# Nanobody mutations at the RimI interface

The target is ribosomal protein S18 acetylase RimI, from the Terrabacteria group.

Target sequence: MHIRRLNPEDAMSFRELRLRALKDHPDAFGTSYEEAANLSIEKTAEKLKPSPDAFVLGAFDEAGKLVGMVGFHREKGMKKRHKGVIWGMYCLPECRGKGVGKALLAEAVKRARKMKGLELITLRVVASNDPAKNLYLSVGFRTWGKEPRSLKIGSRYMDQELMVLDFG

Starting nanobody, numbered sequentially rather than by an antibody scheme: QVQLQESGGGLVQAGGSLRLSCVASGRTLSDYTMVWFRQAPGKERKFVAAIRDGATVYAESVKGRFTISRDNAKNTVHLQMNSLKPEDTAVYYCHSYNYLSNEEYWGKGTQVTVSS

The two are predicted to dock like this:
């Protein structure tokens, strides 16, 4: 298994993996399946261009298949640039329990620690998602709050826990 | 059950052209992403091109020279390779996947050799 930054050549597999994630776990992500499905491959490739403030990491199996992902972006604005956000953590079901998610998250944190002036990383996780929360705890994140009714999906609401990793 | 069979490889001089085909059998793959990969001797398998629902993505090294296309009626994907270079020498693999059904298939590959 191999972890690297995604680039525009990965746009097709990234888009399809993300759509799978949104179909499997509509309650876990802020973006809807419909919103992601309407994004063109060209705009998807644009999002994967090299950036000093953002990246998406992919986990690849030995055959070269993209099997997991995690996104990162630095907060925008002069007052917020000390903060980063982890988003879009997902692994295909057949890769769960094999340390793929932890490896992706650890690499994302490692890259974030090297960014000048970045002091902390935040994320949101659905409050009932114990496996994801335990993964984030194992890397050093802690819960600092809970956002009631953070997502609305049809007539259902999902609370999200607000988690932070403070560099120091 | 599903099988992918590549054809159209061979020996060609630099600057020449080849057209690869990959025929799927066992079921229709119209809702799958179809991909070409290549592997040079002693190197890792590399992405070449992908197609799904008419949208295409190419590796930077082949952009403008290679064209992926799909004929759903014949359950076939093609790779038109123009302006071939010795660095294009590799085994070319057809790959098909659908993340929603968690299914994937690989062909056995076809050799392309570009002489200088």
């Amino acid at each position: 298994m191999h972890i690297r930054r995604l680039n525009p050549e990965d746009a097709m597999s990234f888009r399809e993996l993300r759509l799978r994630a949104l179909k499997d776990h509509p309650d876990a992500f802020g973006t809807s399946y419909e919103e992601a499905a309407n994004l063109s491959i060209e705009k998807t490739a644009e999002k994967l261009k090299p950036s000093p403030d953002a990246f998406v990491l992919g986990a690849f199996d030995e055959a070269g298949k993209l099997v997991g992902m995690v996104g990162f972006h630095r907060e925008k604005g002069m007052k917020k640039r000390h903060k980063g956000v982890i988003w879009g953590m997902y692994c295909l079901p057949e890769c769960r329990g094999k340390g793929v998610g932890k490896a992706l998250l650890a690499e994302a944190v490692k890259r974030a620690r090297k960014m000048k002036g970045l002091e902390l990383i935040t994320l949101r996780v659905v409050a009932s998602n114990d496996p994801a929360k335990n993964l984030y705890l194992s890397v050093g994140f802690r819960t600092w709050g809970k956002e009631p009714r953070s997502l609305k999906i049809g007539s259902r609401y999902m609370d999200q826990e607000l988690m932070v990793l403070d560099f120091g | 059950q599903v099988q992918l069979q590549e054809s159209g490889g061979g020996l060609v001089q630099a600057g020449g052209s080849l057209r690869l085909s990959c025929v799927a059998s066992g079921r229709t793959l119209s809702d799958y992403t179809m991909v070409w990969f290549r592997q040079a001797p002693g190197k890792e398998r590399k992405f070449v091109a992908a197609i799904r629902d008419g949208a295409t993505v190419y590796a930077e090294s082949v952009k403008g020279r290679f064209t992926i296309s799909r004929d759903n009626a014949k359950n076939t994907v093609h790779l038109q390779m123009n302006s071939l270079k010795p660095e294009d020498t590799a085994v070319y693999y057809c790959h098909s996947y659908n993340y929603l059904s968690n299914e994937e298939y690989w062909g056995k590959g076809t050799q392309v050799t570009v002489s200088s």

All structures and outcomes here are computed predictions, untested at the bench.

## Step 1: Y99D/N102Y

Both mutations fall in CDR3. Tyr99 lies against RimI's Glu16, Leu17, Arg20 and Lys65, with hydrogen bonds to Arg20 and the Leu66 backbone, while Asn102 hydrogen-bonds to target Glu94.

In predicted binding, Y99D/N102Y badly underperforms the starting design, which remains our template. The variant cannot be placed reliably. Aspartate probably leaves the ring's space empty while bringing negative charge near target Glu16, though N102Y may share the blame.

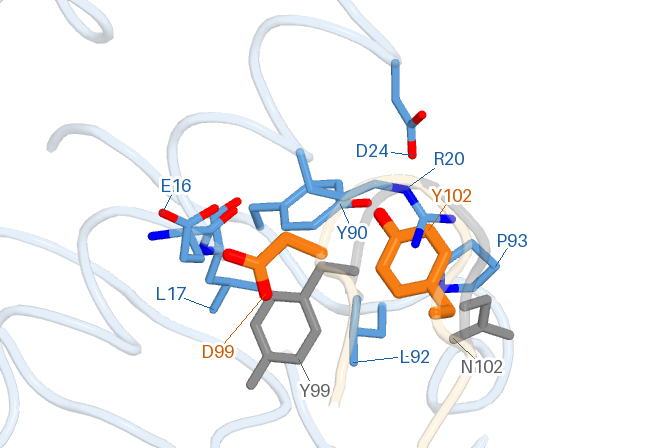
Y99D/N102Y overlaid on the template pose, with old side chains gray, new ones orange, and target residues, including Glu16, Leu17 and Arg20, blue. Dashes in these pictures mark polar contacts in a single prediction; the text goes by what most predictions agree on, which may be fewer bonds.

## Step 2: Y99L/L100Q

Tyr99 now becomes leucine, and its neighbour Leu100, which rests on target Arg20 and Lys23, becomes glutamine.

With Y99L/L100Q, the nanobody is predicted to grip RimI far worse, and the template stands. No convincing pose emerges. Hydrophobicity alone may not replace the tyrosine, and glutamine may be a poor partner for the aliphatic stems of those basic target residues.

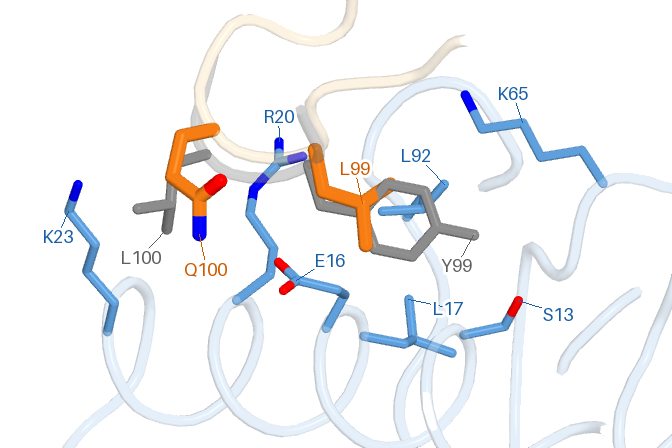
Y99L/L100Q beside target Glu16, Leu17, Arg20 and Lys23.

## Step 3: R52M/V57P

In CDR2, Arg52 leans on target Met12 and forms a salt bridge with Glu16. Val57 touches RimI's Glu9, Met12 and Ile41.

The computed verdict on R52M/V57P is much worse binding, so neither is kept. Without a dependable pose, we can only infer why: methionine gives up the charge pair, and proline removes a backbone NH and could distort CDR2.

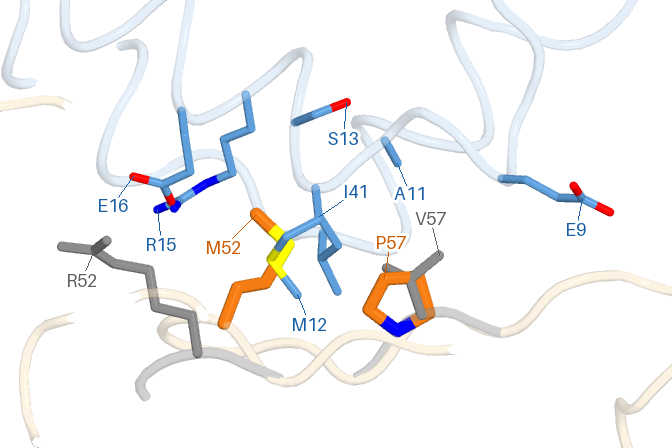
R52M/V57P overlaid on the template pose, near target Glu9, Met12, Glu16 and Ile41.

## Step 4: R52F/Y99V

This pair replaces Arg52 in CDR2 and Tyr99 in CDR3, which both contact target Glu16.

The variant's modelled grip is far looser than before, and it is dropped. Its position on RimI is uncertain. Valine is probably too short to fill the tyrosine's site, and phenylalanine cannot form a salt bridge, but the two effects are inseparable here.

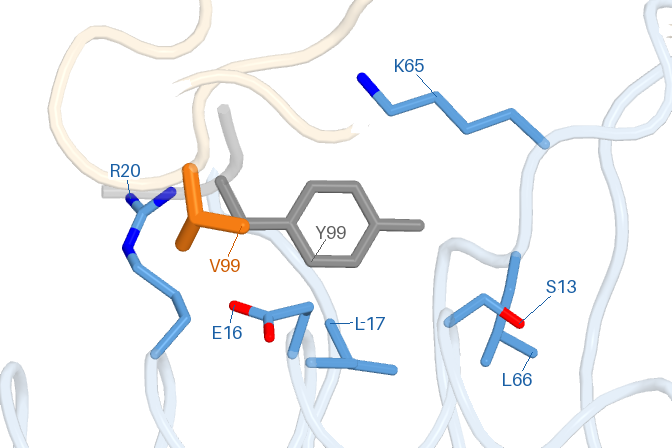
Y99V overlaid on the template pose, among target Glu16, Leu17, Arg20 and Leu66.

## Step 5: R52K/A55L

Arg52, the partner of target Met12 and Glu16, becomes lysine. Nearby in CDR2, Ala55, which touches target Ile41, becomes leucine.

In predicted binding, R52K/A55L far outperforms the template and replaces it. Lys52 keeps the Met12 contact and the salt bridge, while Leu55 reaches target Arg15 as well as Ile41. CDR3 adjusts too: Tyr99 picks up target Leu92, and target Lys65 trades its salt bridge with Glu104 for a hydrogen bond with Asn102. The gain could reflect a better-fitting lysine, the extra leucine surface, or both.

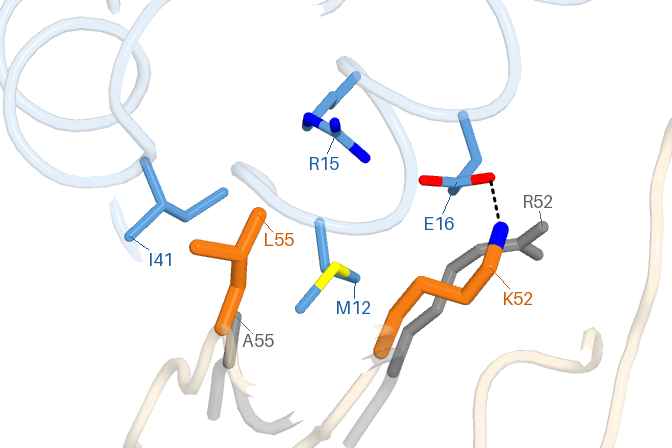
R52K/A55L with target Met12, Arg15, Glu16 and Ile41.

## Step 6: I51T/K52G/L55E

All three sit in CDR2. Ile51 only grazes target Met12, Lys52 engages RimI's Met12 and Glu16, and Leu55 covers its Arg15 and Ile41.

With I51T/K52G/L55E, the nanobody is expected to hold RimI far less well, so the template stays. No trustworthy complex results. Glycine removes a packing side chain and glutamate puts charge beside target Ile41, both plausibly costly on this hydrophobic patch.

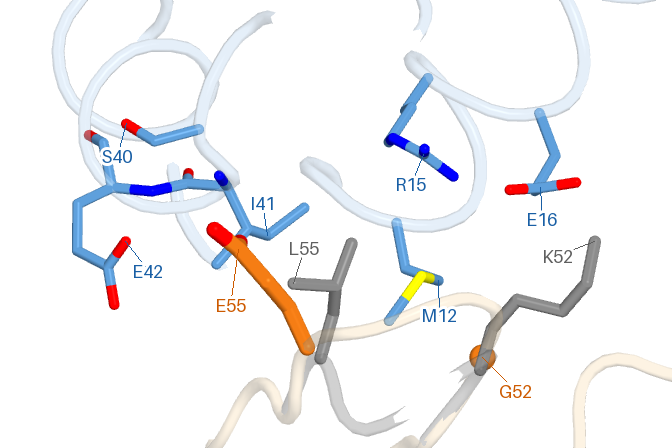
K52G/L55E overlaid on the template pose, near target Met12, Arg15, Glu16 and Ile41.

## Step 7: L55A/V57I/E104F

Leu55, on target Arg15 and Ile41, reverts to alanine. Val57, on target Glu9, Met12 and Ile41, grows by one carbon. In CDR3, Glu104, now only brushing target Lys65, becomes phenylalanine.

The predicted verdict is improved binding, and L55A/V57I/E104F becomes the template. Ala55 retains target Ile41, Ile57 sits on RimI's Met12 and Ile41, and Phe104 lies against its Lys65. Thr33 in CDR1 and the Tyr99 backbone gain hydrogen bonds to target Glu16, while Lys52 loses its salt bridge and Tyr99 exchanges target Lys65 for Ser13. Better nonpolar packing may explain the gain, and the salt bridge appears dispensable here.

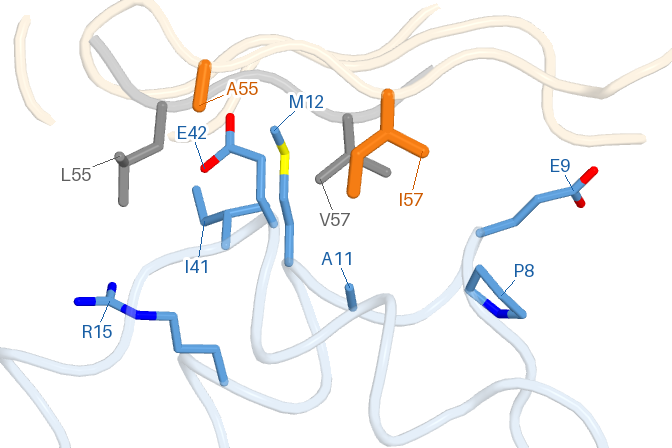
L55A/V57I beside target Glu9, Met12, Arg15 and Ile41.

## Step 8: N98Y/F104W

Two CDR3 side chains get larger: Asn98, which scarcely reaches target Glu16, and Phe104, which rests on target Lys65.

The computed grip of N98Y/F104W is much looser than before, and the template is retained. The nanobody shifts on RimI, leaving Trp104 against target Met12 and Tyr98 without a consistent partner. The added bulk may not fit the original arrangement.

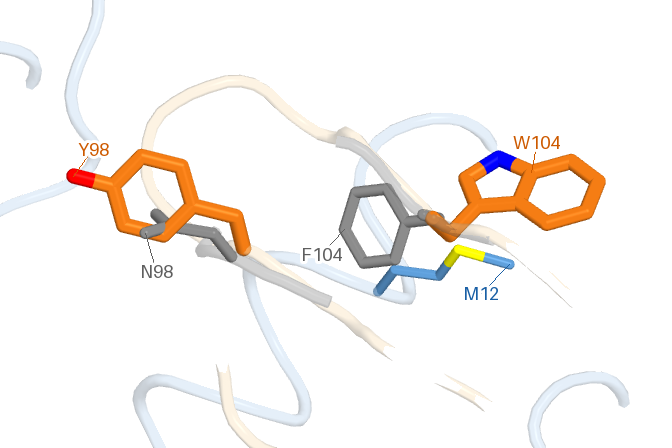
N98Y/F104W and target Met12, with the template overlaid on the variant's pose.

## Step 9: K52Y/T56W

In the template's CDR2, Lys52 lies across target Met12 and Ile41, while Thr56 just skims Met12. Both become aromatic.

K52Y/T56W underperforms the template in predicted binding and is set aside. Tyr52 keeps target Met12 but loses Ile41, Trp56 remains marginal, and Asn102 no longer rests against target Arg20. A flexible lysine may follow this surface better than a rigid ring.

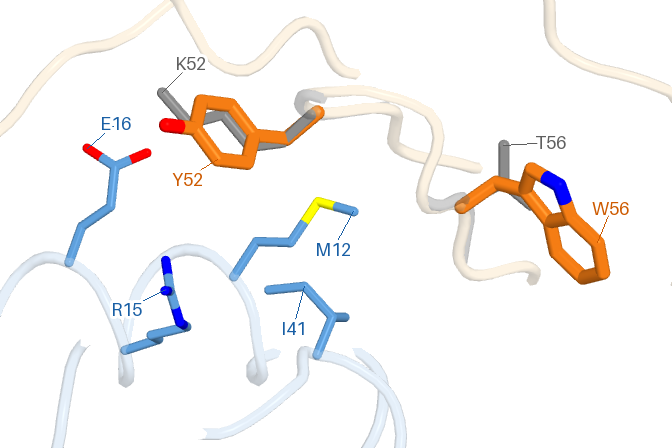
K52Y/T56W near target Met12, Arg15, Glu16 and Ile41.

## Step 10: L100I/F104D

Back in CDR3, Leu100 nestles among target Arg20, Lys23 and Tyr33, and Phe104 covers target Lys65.

With L100I/F104D, the nanobody is modelled as gripping far worse, so neither mutation carries forward. Ile100 reaches only target Lys23. Asp104 forms a salt bridge with target Lys65, but the binder's Thr33 loses its hydrogen bond to Glu16. Branching closer to the backbone probably spoils the fit at 100, and the new charge pair apparently cannot offset the losses.

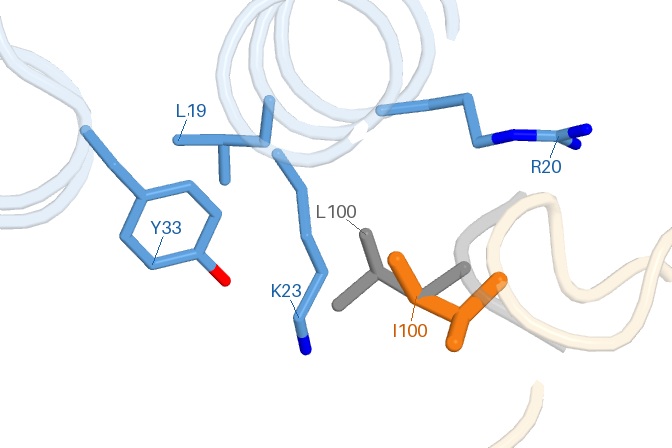
L100I with target Leu19, Arg20, Lys23 and Tyr33.

## Step 11: Y97F/S101R

Tyr97 in CDR3 contacts target Ser13 and Glu16 and hydrogen-bonds to the Ser13 backbone. Ser101, further along the loop, has no persistent contact with RimI.

The computed verdict on Y97F/S101R is better binding, making it the new template. Phe97 gives up the hydrogen bond but keeps both neighbours and adds target Met12, so the ring may settle better without its hydroxyl. Arg101 still finds no regular partner, and the contacts do not explain any contribution it makes.

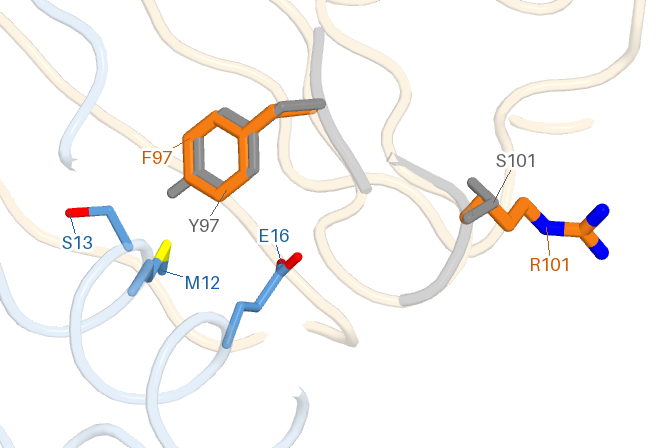
Y97F/S101R with target Met12, Ser13 and Glu16.

## Step 12: I51P/F97Q/F104V

Ile51 in CDR2 makes only glancing contact with target Met12. In CDR3, Phe97 spans target Met12, Ser13 and Glu16, and Phe104 meets target Lys65.

This variant's predicted grip is far looser, leaving the template unchanged. No well-defined binding mode is found. Removing both rings probably costs packing, and proline may also disturb the strand leading into the CDR2 turn.

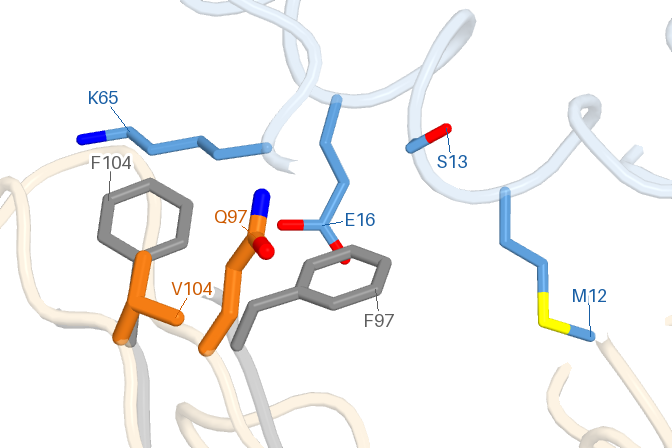
F97Q/F104V overlaid on the template pose, with target Met12, Ser13, Glu16 and Lys65.

## Step 13: F97Y/Y99W

Phe97, on target Met12, Ser13 and Glu16, regains its hydroxyl. Tyr99, now surrounded by RimI's Ser13, Glu16, Leu17, Arg20, Leu66 and Leu92, becomes tryptophan.

Modelled binding for F97Y/Y99W falls far short of the template, which stays. Tyr97 hydrogen-bonds to target Ser13 but loses its packing. Trp99 keeps the bond to the target's Leu66 backbone and gains Lys65, yet both it and Leu100 lose target Arg20. Since earlier templates accommodate Tyr97, the bulkier indole is the likelier culprit.

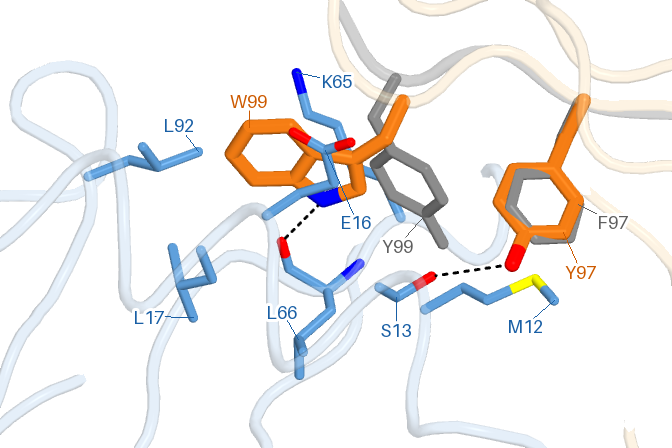
F97Y/Y99W near target Ser13, Glu16, Lys65 and Leu66, with the template overlaid on the variant's pose.

## Step 14: A55G/L100D

Ala55 in CDR2 offers its methyl to target Ile41, and Leu100 in CDR3 sits against target Arg20, Lys23 and Tyr33.

With A55G/L100D, the nanobody is predicted to grip less well, and the pair is discarded. Gly55 hardly reaches RimI, and Asp100 exchanges the leucine's contacts for a salt bridge to target Lys23. The lost nonpolar surface seems to outweigh the charge pair.

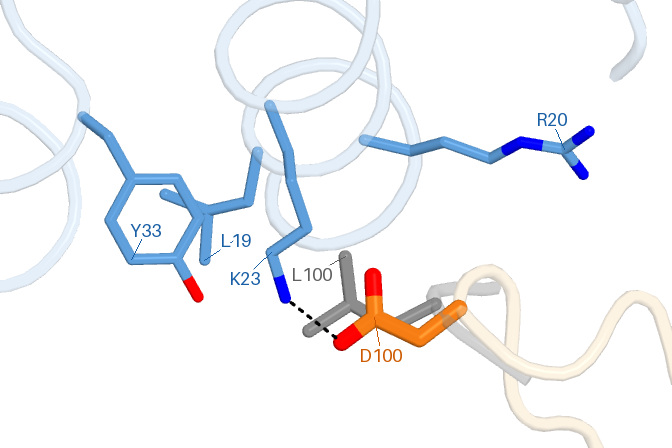
L100D beside target Leu19, Arg20, Lys23 and Tyr33.

## Step 15: N98I/Y99G/F104I

Within CDR3, Asn98 grazes target Glu16, Tyr99 bridges RimI's Ser13–Arg20 helical stretch and its loop residues Leu66 and Leu92, and Phe104 touches target Lys65.

The predicted verdict on N98I/Y99G/F104I is much weaker binding, and the template holds. The variant has no reliable placement. Glycine would empty the tyrosine's site and loosen the loop, although the isoleucines may also contribute.

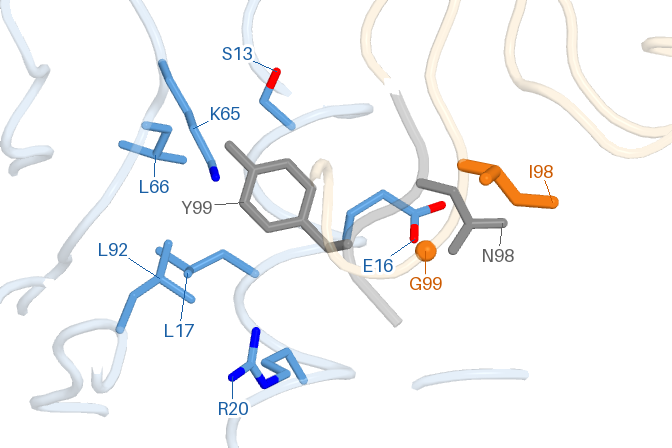
N98I/Y99G among target Ser13, Glu16, Arg20, Leu66 and Leu92.

## What the predictions favor

The best design is the template from step 11, R52K/V57I/Y97F/S101R/E104F relative to the start. It is predicted to bind far better than the starting nanobody, with a confidently modelled interface.

Final sequence: QVQLQESGGGLVQAGGSLRLSCVASGRTLSDYTMVWFRQAPGKERKFVAAIKDGATIYAESVKGRFTISRDNAKNTVHLQMNSLKPEDTAVYYCHSFNYLRNEFYWGKGTQVTVSS

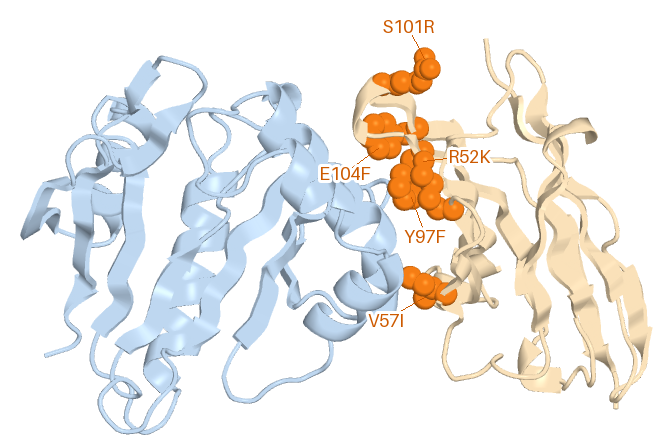
The final complex, with RimI pale blue, the nanobody pale orange, and side chains that differ from the start as orange spheres.

The predictions favor a binder that covers RimI's helical face from Glu9 to Lys23. Tyr99 is the apparent anchor, combining ring packing with hydrogen bonds. Every variant replacing it fares far worse, though each carries other mutations too. Around it, the favored residues are phenylalanine at 97 over target Met12, Ser13 and Glu16, leucine at 100 against target Arg20, Lys23 and Tyr33, and phenylalanine at 104 on target Lys65. Small polar Thr33 and Asn102 supply hydrogen bonds to target Glu16 and Arg20, respectively.

RimI's Met12–Ile41 patch appears to prefer aliphatic surface, provided by Ala50, the stem of Lys52, Ala55 and Ile57, with framework Phe47 alongside on target Glu9.

The predictions argue against proline or glycine at the CDR2 positions tried, extra aromatic bulk in either loop, and trading packing at 100 or 104 for an acidic side chain, even with a target lysine in reach.